One acidic side chain, an aspartate, stands out at the edge of a mostly greasy patch on the polyketide cyclase from an unclassified Marinomonas. The rest of the site is a loop, with a histidine at its approach, lying beside a long helix lined with leucines and methionines.

Target sequence: MMNIAISVEINTPIKDVWHDMATDFPNIANWYSPVVKSYELPHTPRLSGAPCSGRVCEFTQDEMGLKAAERITQYDEGNKRLEVEVDIINTHSIAMIRGNHASFQLSEISPARTLLIFRAKPELKLLGRVLSPLLQMTLCSQFMDMLNAFKQYSEGLKRAF

The aspartate is target Asp145. The loop residues are Ile94, Ala95 and Met96, preceded by His92 and Ser93. The helical face runs from Leu127 through Leu131, Leu134, Leu135, Met137 and Thr138 to Ser141 and Gln142.

The binder is a 68-residue minibinder that meets this site mainly with its first helix, while its second helix adds a few contacts.

Starting binder: SKKKIKKDAKELLFQLSIMNYYILKEIKRRIEESDDDDEENNKKIKKLIKIRIALLLVMLIIYYIYLN

This is the structural model for those sequences.
Amino acid sequence: MMNIAISVEINTPIKDVWHDMATDFPNIANWYSPVVKSYELPHTPRLSGAPCSGRVCEFTQDEMGLKAAERITQYDEGNKRLEVEVDIINTHSIAMIRGNHASFQLSEISPARTLLIFRAKPELKLLGRVLSPLLQMTLCSQFMDMLNAFKQYSEGLKRAF
Amino acid sequence: SKKKIKKDAKELLFQLSIMNYYILKEIKRRIEESDDDDEENNKKIKKLIKIRIALLLVMLIIYYIYLN
Repeated sequence: MMNIAISVEINTPIKDVWHDMATDFPNIANWYSPVVKSYELPHTPRLSGAPCSGRVCEFTQDEMGLKAAERITQYDEGNKRLEVEVDIINTHSIAMIRGNHASFQLSEISPARTLLIFRAKPELKLLGRVLSPLLQMTLCSQFMDMLNAFKQYSEGLKRAF
Repeated sequence: SKKKIKKDAKELLFQLSIMNYYILKEIKRRIEESDDDDEENNKKIKKLIKIRIALLLVMLIIYYIYLN
């Protein structure tokens, strides 16, 4: 079982970070360049209290290309925690990863600073299990790139009062 | 079939190239953030370089299969 835990400090109040990350969940294409198109997960029941059912992230311009379907499985605004089940769509039979279970947890460092903790448990296929130590390092780097992109986005937004 | 083998080789090359890129990025990060006297980090860097070279050699073999 592969487990990844990384974090980033964001110079933005926790309520604003929560809005950018969780409330506005489907808009990842606005800030993460590998995602060329993103939208609300269709045909999936919404968890009570959640802003949407989840998101689809398209990584290519091809309709038959690689996508991630991310279903919200826990949404806790009070504790600032979001959990998603990720299914990889149109992956090749020899791919390294089948899916992922991820969580986003926010903690307030100060009124203007937030800690974002990201955890992932990738579901590995055969090739991924063979190469797992190397894959863990490269996935950790990829997720860190994602968190840094989100940090820059959230810190750069103009906030209307 | 030969068509399926080429599709599998192409996909495997794609996945390994992404992995190779992130290995290089990690090597660069460790070099930039390390003091010269960090023996453990230098050992890790050398190991990552060897892994990257081995991966490139494997990718060449797969590319040969793809072409033929």

In the starting model, binder Lys25 formed a salt bridge with target Asp145, and binder Asp8 hydrogen-bonded to target His92. Between them, binder Glu11, Gln15, Met19, Tyr22, Ile23 and Glu26 lined the contact surface. Structures and outcomes alike were computed; no experiment has yet tested any of these effects. Each variant below was compared with the incumbent, the best design up to that point.

### Variant 1: positions 11, 16, 26 and 51

This variant combined four swaps: glutamate 11 to arginine, leucine 16 to phenylalanine, glutamate 26 to lysine and isoleucine 51 to methionine. The modelled interface deteriorated sharply, and the starting design remained the incumbent. There, Glu11 had rested against target His92 and Ile94, Leu16 had made only marginal contact with Met96 and Leu131, Glu26 had touched Met137, and Ile51, on the second helix, had met Leu134. The variant could not be placed reliably, so its new contacts are unknown. Two acids became bases at once, which may have upset the local charge balance, but no single swap can be blamed.

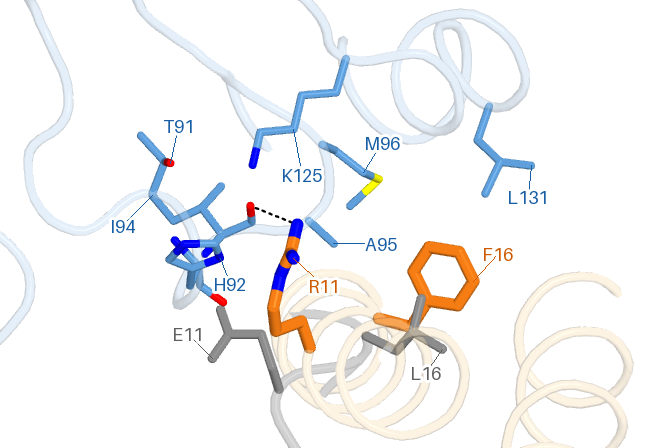
Close-up of glutamate 11 to arginine and leucine 16 to phenylalanine, with the old side chains in gray, the new ones in orange and target residues including His92, Ile94, Met96 and Leu131 in blue. Dashes in these pictures mark polar contacts in a single prediction; the text follows the consensus of the predictions, so the two can differ.

### Variant 2: positions 8, 11 and 23

Here aspartate 8 became glutamate, glutamate 11 became arginine and isoleucine 23 became glutamate. Again the modelled interface deteriorated sharply, and the incumbent stayed. Asp8 had held its hydrogen bond to target His92, while Ile23 had nestled against Leu134 and Met137. With no dependable placement, the replacements' contacts could not be read. A likely contributor was the charge brought by Glu23 to a greasy part of the target helix, though the other swaps may have shared in the loss.

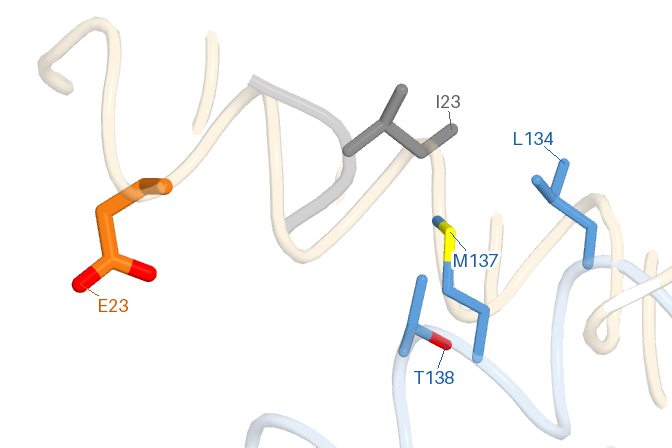
Close-up of isoleucine 23 to glutamate, laid onto the earlier design's pose, near target Leu134, Met137 and Thr138.

### Variant 3: position 22

A lone swap followed: tyrosine 22 to arginine. The modelled interface deteriorated sharply, and since nothing else had changed, the loss belongs to this position. The incumbent's Tyr22 had lain against target Thr138, Ser141 and Gln142, near the far end of the helix. Arginine gave up the aromatic ring for a flexible charged chain, which probably filled this mixed surface less well. The nearby acid, Asp145, was evidently not enough to compensate in the model.

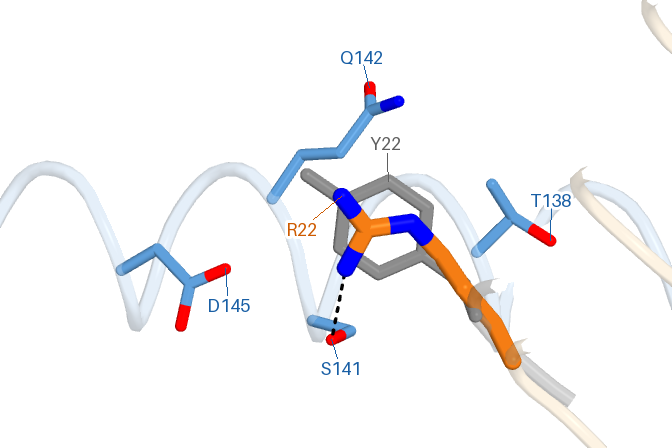
Close-up of tyrosine 22 to arginine near target Thr138, Ser141, Gln142 and Asp145.

### Variant 4: positions 7, 11 and 12

Three swaps sat close together on the first helix: lysine 7 to valine, glutamate 11 to arginine and leucine 12 to tyrosine. The modelled interface deteriorated, though less drastically than in the variants before it, and the incumbent was kept. Its Lys7 had only grazed target His92, and its Leu12 had only grazed Ile94 and Leu127, whereas Glu11 had made firmer contact with His92 and Ile94. The larger tyrosine may have crowded the loop, but the swaps came together and the pose was too uncertain to say.

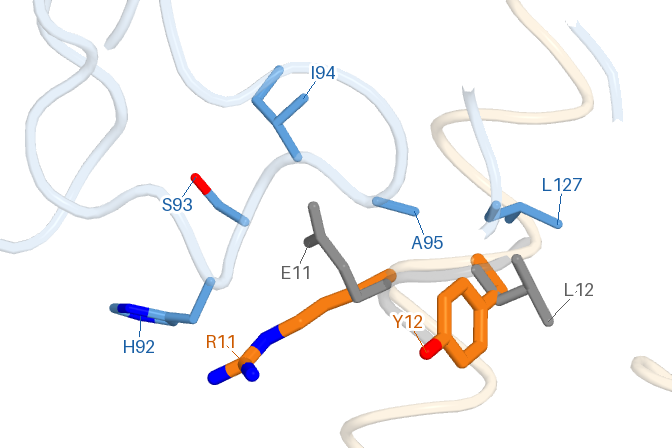
Close-up of glutamate 11 to arginine and leucine 12 to tyrosine near target His92, Ser93, Ile94, Ala95 and Leu127.

### Variant 5: positions 12, 15 and 26

This variant carried leucine 12 to phenylalanine, glutamine 15 to methionine and glutamate 26 to lysine. The modelled interface deteriorated sharply, leaving the incumbent in place. Its Gln15 had done two jobs: touching target Ala95 and hydrogen-bonding to the backbone of Met96. Methionine has no comparable polar group for that bond, which plausibly hurt. The shares of Phe12 and Lys26 remain unresolved.

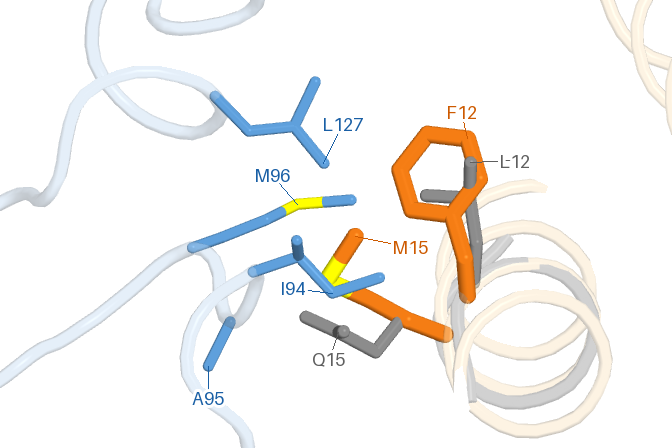
Close-up of glutamine 15 to methionine and leucine 12 to phenylalanine, laid onto the earlier design's pose, near target Ile94, Ala95, Met96 and Leu127.

### Variant 6: positions 8, 15, 26 and 61

Next came aspartate 8 to phenylalanine, glutamine 15 to glutamate, glutamate 26 to aspartate and isoleucine 61 to serine. The modelled interface deteriorated, and the incumbent held. Phenylalanine could not replace Asp8's hydrogen bond to target His92, one plausible cost. Glu15 kept a polar end near the loop, but its actual contacts could not be read. Ile61 had not steadily touched the target, so any effect there would have been indirect.

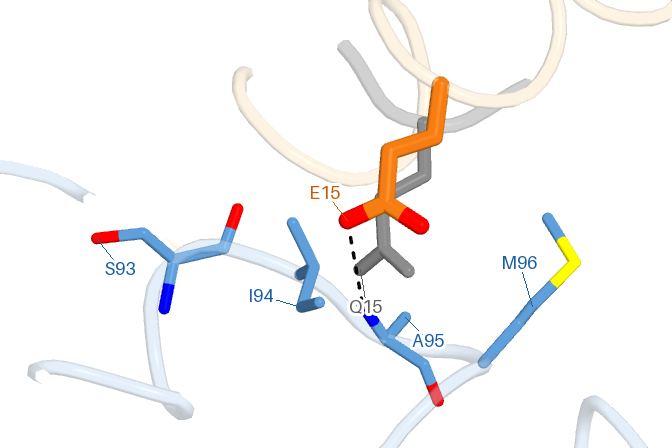
Close-up of glutamine 15 to glutamate near target Ser93, Ile94, Ala95 and Met96.

### Variant 7: positions 11, 12 and 15

Three swaps reshaped the stretch facing the loop: glutamate 11 to alanine, leucine 12 to valine and glutamine 15 to aspartate. The modelled interface improved, and this variant became the incumbent. Ala11 now met target Ser93 and Ile94, and Val12 met Ala95 and Leu127. Asp15 touched Ile94, Ala95 and Met96, and hydrogen-bonded to the backbone of both Ala95 and Met96, where Gln15 had bonded only to that of Met96. Binder Phe14, unchanged, gained contact with Ile94, while Asp8 lost its contact and hydrogen bond with His92. Smaller side chains may have allowed a closer approach to the loop, but the gain belongs to the trio.

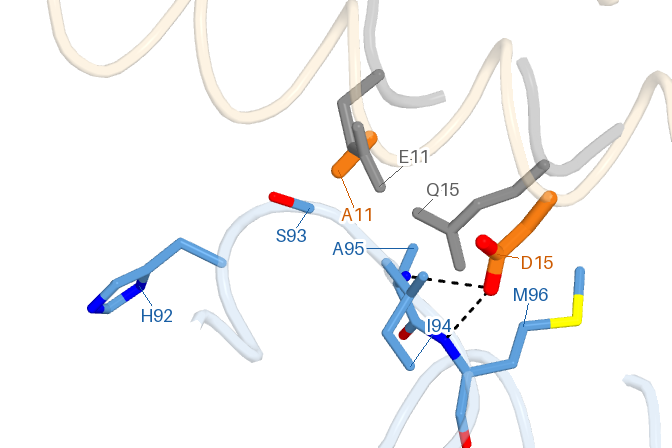
Close-up of glutamine 15 to aspartate and glutamate 11 to alanine near target His92, Ser93, Ile94, Ala95 and Met96.

### Variant 8: position 16

Leucine 16 to phenylalanine was now tried alone on the new incumbent. The modelled interface improved, and the swap was carried forward. Leu16 had made only slight contact with target Met96 and Leu131; Phe16 settled against Met96, Leu127 and Leu131. The larger aromatic ring probably covered more of this greasy surface. The same swap had been part of the first variant, so its failure there need not be laid on Phe16.

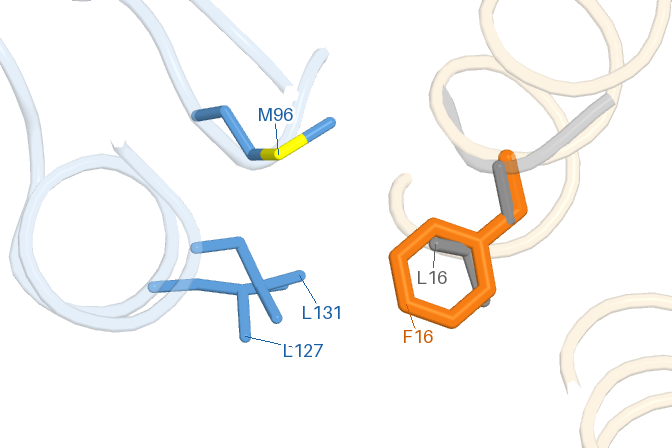
Close-up of leucine 16 to phenylalanine near target Met96, Leu127 and Leu131.

### Variant 9: positions 14, 16 and 22

Each swap here altered an aromatic residue: phenylalanine 14 to valine, phenylalanine 16 to methionine and tyrosine 22 to phenylalanine. The modelled interface deteriorated sharply, and the incumbent stood. Its Phe14 had covered target Leu66 and Ile94, its Phe16 had covered Met96, Leu127 and Leu131, and its Tyr22 had added a hydrogen bond to Asp145 to its usual contacts. Losing two rings and one hydroxyl probably cost both greasy contact and polar pairing, in proportions the model cannot separate.

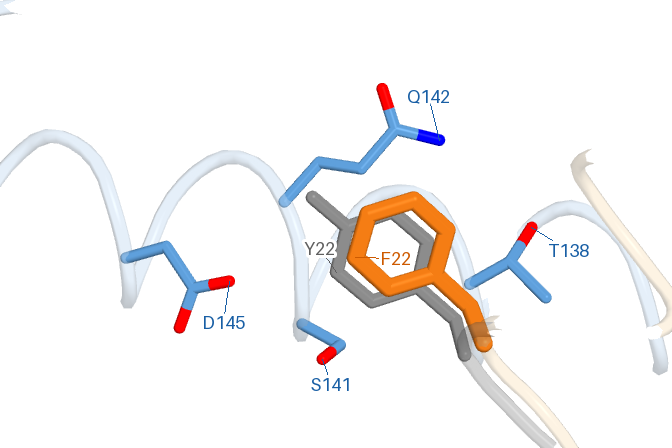
Close-up of tyrosine 22 to phenylalanine near target Thr138, Ser141, Gln142 and Asp145.

### Variant 10: positions 8, 24, 26 and 66

This variant joined aspartate 8 to tyrosine, leucine 24 to glycine, glutamate 26 to valine and tyrosine 66 to phenylalanine. The modelled interface improved, making it the incumbent. Tyr8 only brushed target Ala95 and Leu127. Val26 kept the contact with Met137 that Glu26 had made, and an uncharged, greasy side chain suits that methionine better, a possible source of the gain. Positions 24 and 66 had no steady target contact before or after, and Tyr22 lost its hydrogen bond to Asp145. The contacts therefore explain the improvement only in part.

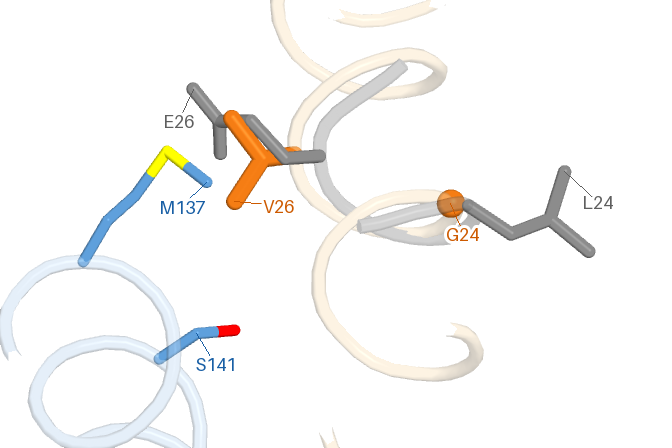
Close-up of glutamate 26 to valine and leucine 24 to glycine near target Met137 and Ser141.

### Variant 11: position 7

Lysine 7 to glutamate was tested by itself. The modelled interface stayed about level, and the incumbent was retained. Lys7 had rested against target His92; Glu7 made no steady contact with the target, while binder Ile23 picked up Thr138. Losing the His92 contact evidently mattered little in the model, perhaps because it lay at the rim.

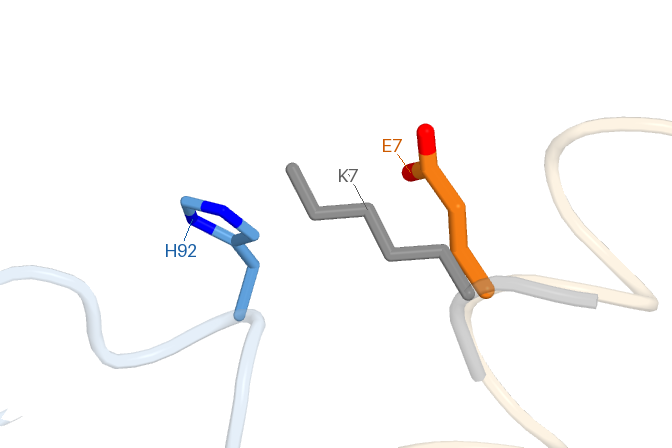
Close-up of lysine 7 to glutamate near target His92.

### Variant 12: positions 6, 12, 26 and 28

The swaps were lysine 6 to arginine, valine 12 to leucine, valine 26 to asparagine and lysine 28 to glutamate. The modelled interface deteriorated, so the incumbent remained. Leu12 touched target Ala95 and Leu127 more weakly than Val12 had, and Ala11 lost Ala95. Asn26 still met Met137, but polar asparagine is a poorer partner for it than valine. Positions 6 and 28 touched nothing steadily. Some contacts were gained, including Tyr22's hydrogen bond to Asp145, so counting contacts alone would not have predicted the decline.

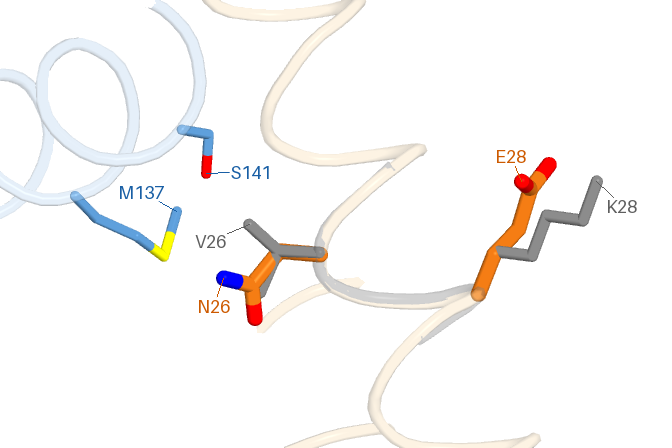
Close-up of valine 26 to asparagine and lysine 28 to glutamate near target Met137 and Ser141.

### Variant 13: positions 12, 14, 15 and 48

Here valine 12 became leucine, phenylalanine 14 tyrosine, aspartate 15 phenylalanine and, on the second helix, leucine 48 methionine. The modelled interface deteriorated sharply, and the incumbent was kept. Phenylalanine at 15 could not form the side-chain hydrogen bonds that Asp15 had made to the backbone of target Ala95 and Met96, a likely part of the damage. Phe14's contacts with Leu66 and Ile94, and Leu48's with Met137, were also put at risk, so the blame stays shared.

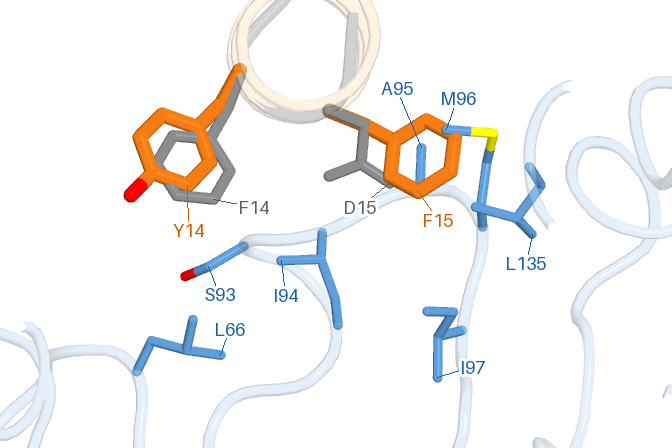
Close-up of aspartate 15 to phenylalanine and phenylalanine 14 to tyrosine, laid onto the earlier design's pose, near target Leu66, Ile94, Ala95 and Met96.

### Variant 14: positions 7, 37 and 42

Lysine 7 to glutamate returned, joined by aspartate 37 to glycine in the loop between the helices and asparagine 42 to lysine on the second helix. The modelled interface was essentially unchanged, and the incumbent stayed. Glu7 again lost target His92, and positions 37 and 42 had no steady target contact in either design. Swaps so far from the contact surface probably had little to act on.

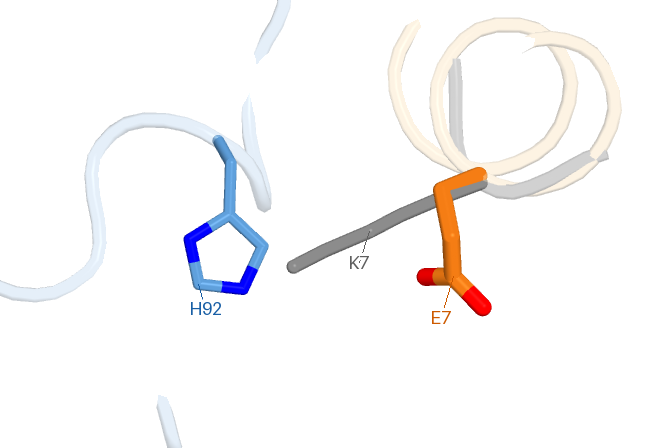
Close-up of lysine 7 to glutamate near target His92.

### Variant 15: positions 7, 15 and 19

This variant changed lysine 7 to histidine, aspartate 15 to valine and methionine 19 to valine. The modelled interface deteriorated sharply, and the incumbent held. Valine at 15 could not hydrogen-bond to the loop backbone through its side chain, and the shorter valine at 19 probably reached less of target Met96, Leu134 and Leu135 than Met19 had. Which loss weighed more is unknown.

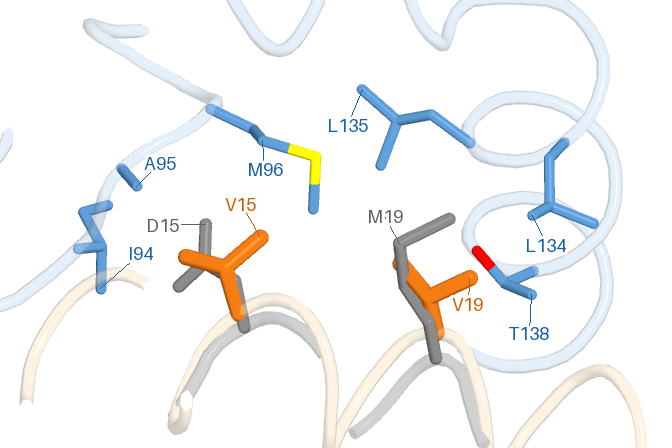
Close-up of aspartate 15 to valine and methionine 19 to valine, laid onto the earlier design's pose, near target Ala95, Met96, Leu134 and Leu135.

### Variant 16: positions 14, 16 and 26

The swaps were phenylalanine 14 to leucine, phenylalanine 16 to histidine and valine 26 to threonine. The modelled interface deteriorated sharply, and the incumbent was not replaced. Phe16 had covered target Leu127 and Leu131, where the more polar histidine was probably a poor match. Phe14's contacts with Leu66 and Ile94 and Val26's with Met137 were altered at the same time, so the effect cannot be divided.

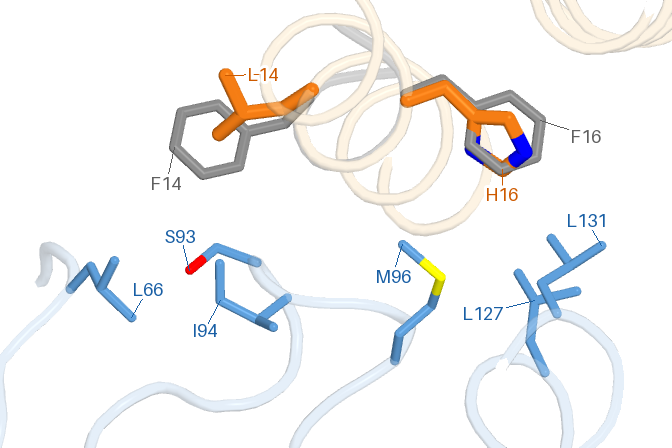
Close-up of phenylalanine 16 to histidine and phenylalanine 14 to leucine near target Leu66, Ile94, Leu127 and Leu131.

### The best design and what this target wants

The overall best was the tenth variant, whose modelled interface was far better than that of the starting design.

Final binder: SKKKIKKYAKAVLFDFSIMNYYIGKVIKRRIEESDDDDEENNKKIKKLIKIRIALLLVMLIIYYIFLN

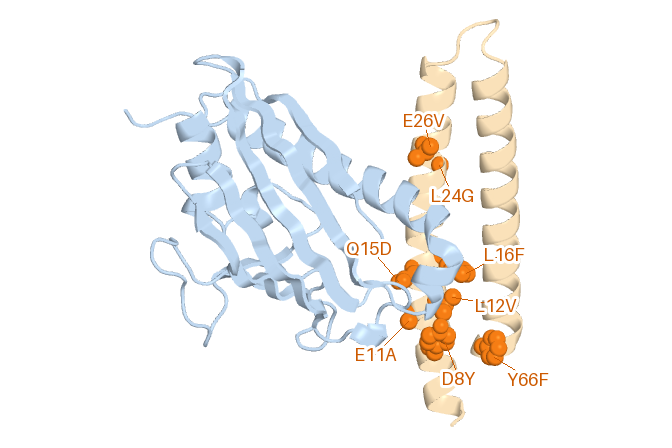
The whole final complex, with the target in pale blue, the binder in pale orange and the side chains that differ from the start as orange spheres.

The predictions favored a first helix that set small residues and one short acid against the target's loop, then greasy and aromatic ones along its helix. At position 15, aspartate was the best choice seen, bonding to the backbone of Ala95 and Met96; glutamate, methionine, phenylalanine and valine all appeared in losing variants, though never alone. Alanine at 11 and valine at 12 came in with that aspartate, while arginine at 11 and larger residues at 12 appeared only in variants that lost ground.

The clearest lessons came from single swaps. Phenylalanine at 16 improved on leucine against Leu127 and Leu131, and arginine at 22 was strongly disfavored where tyrosine met Thr138, Ser141 and Gln142. Phenylalanine at 14, methionine at 19 and isoleucine at 23 are best kept, with less certainty, because their replacements were tested only in company. Valine at 26 suited Met137, whereas charged or polar alternatives accompanied losses. Lysine 25, never varied, kept its salt bridge with Asp145 in the final model.

Position 7 tolerated glutamate, so its touch on His92 seems dispensable. What the predictions advise against is charge facing the leucines and methionines, and giving up the polar group that meets the loop backbone.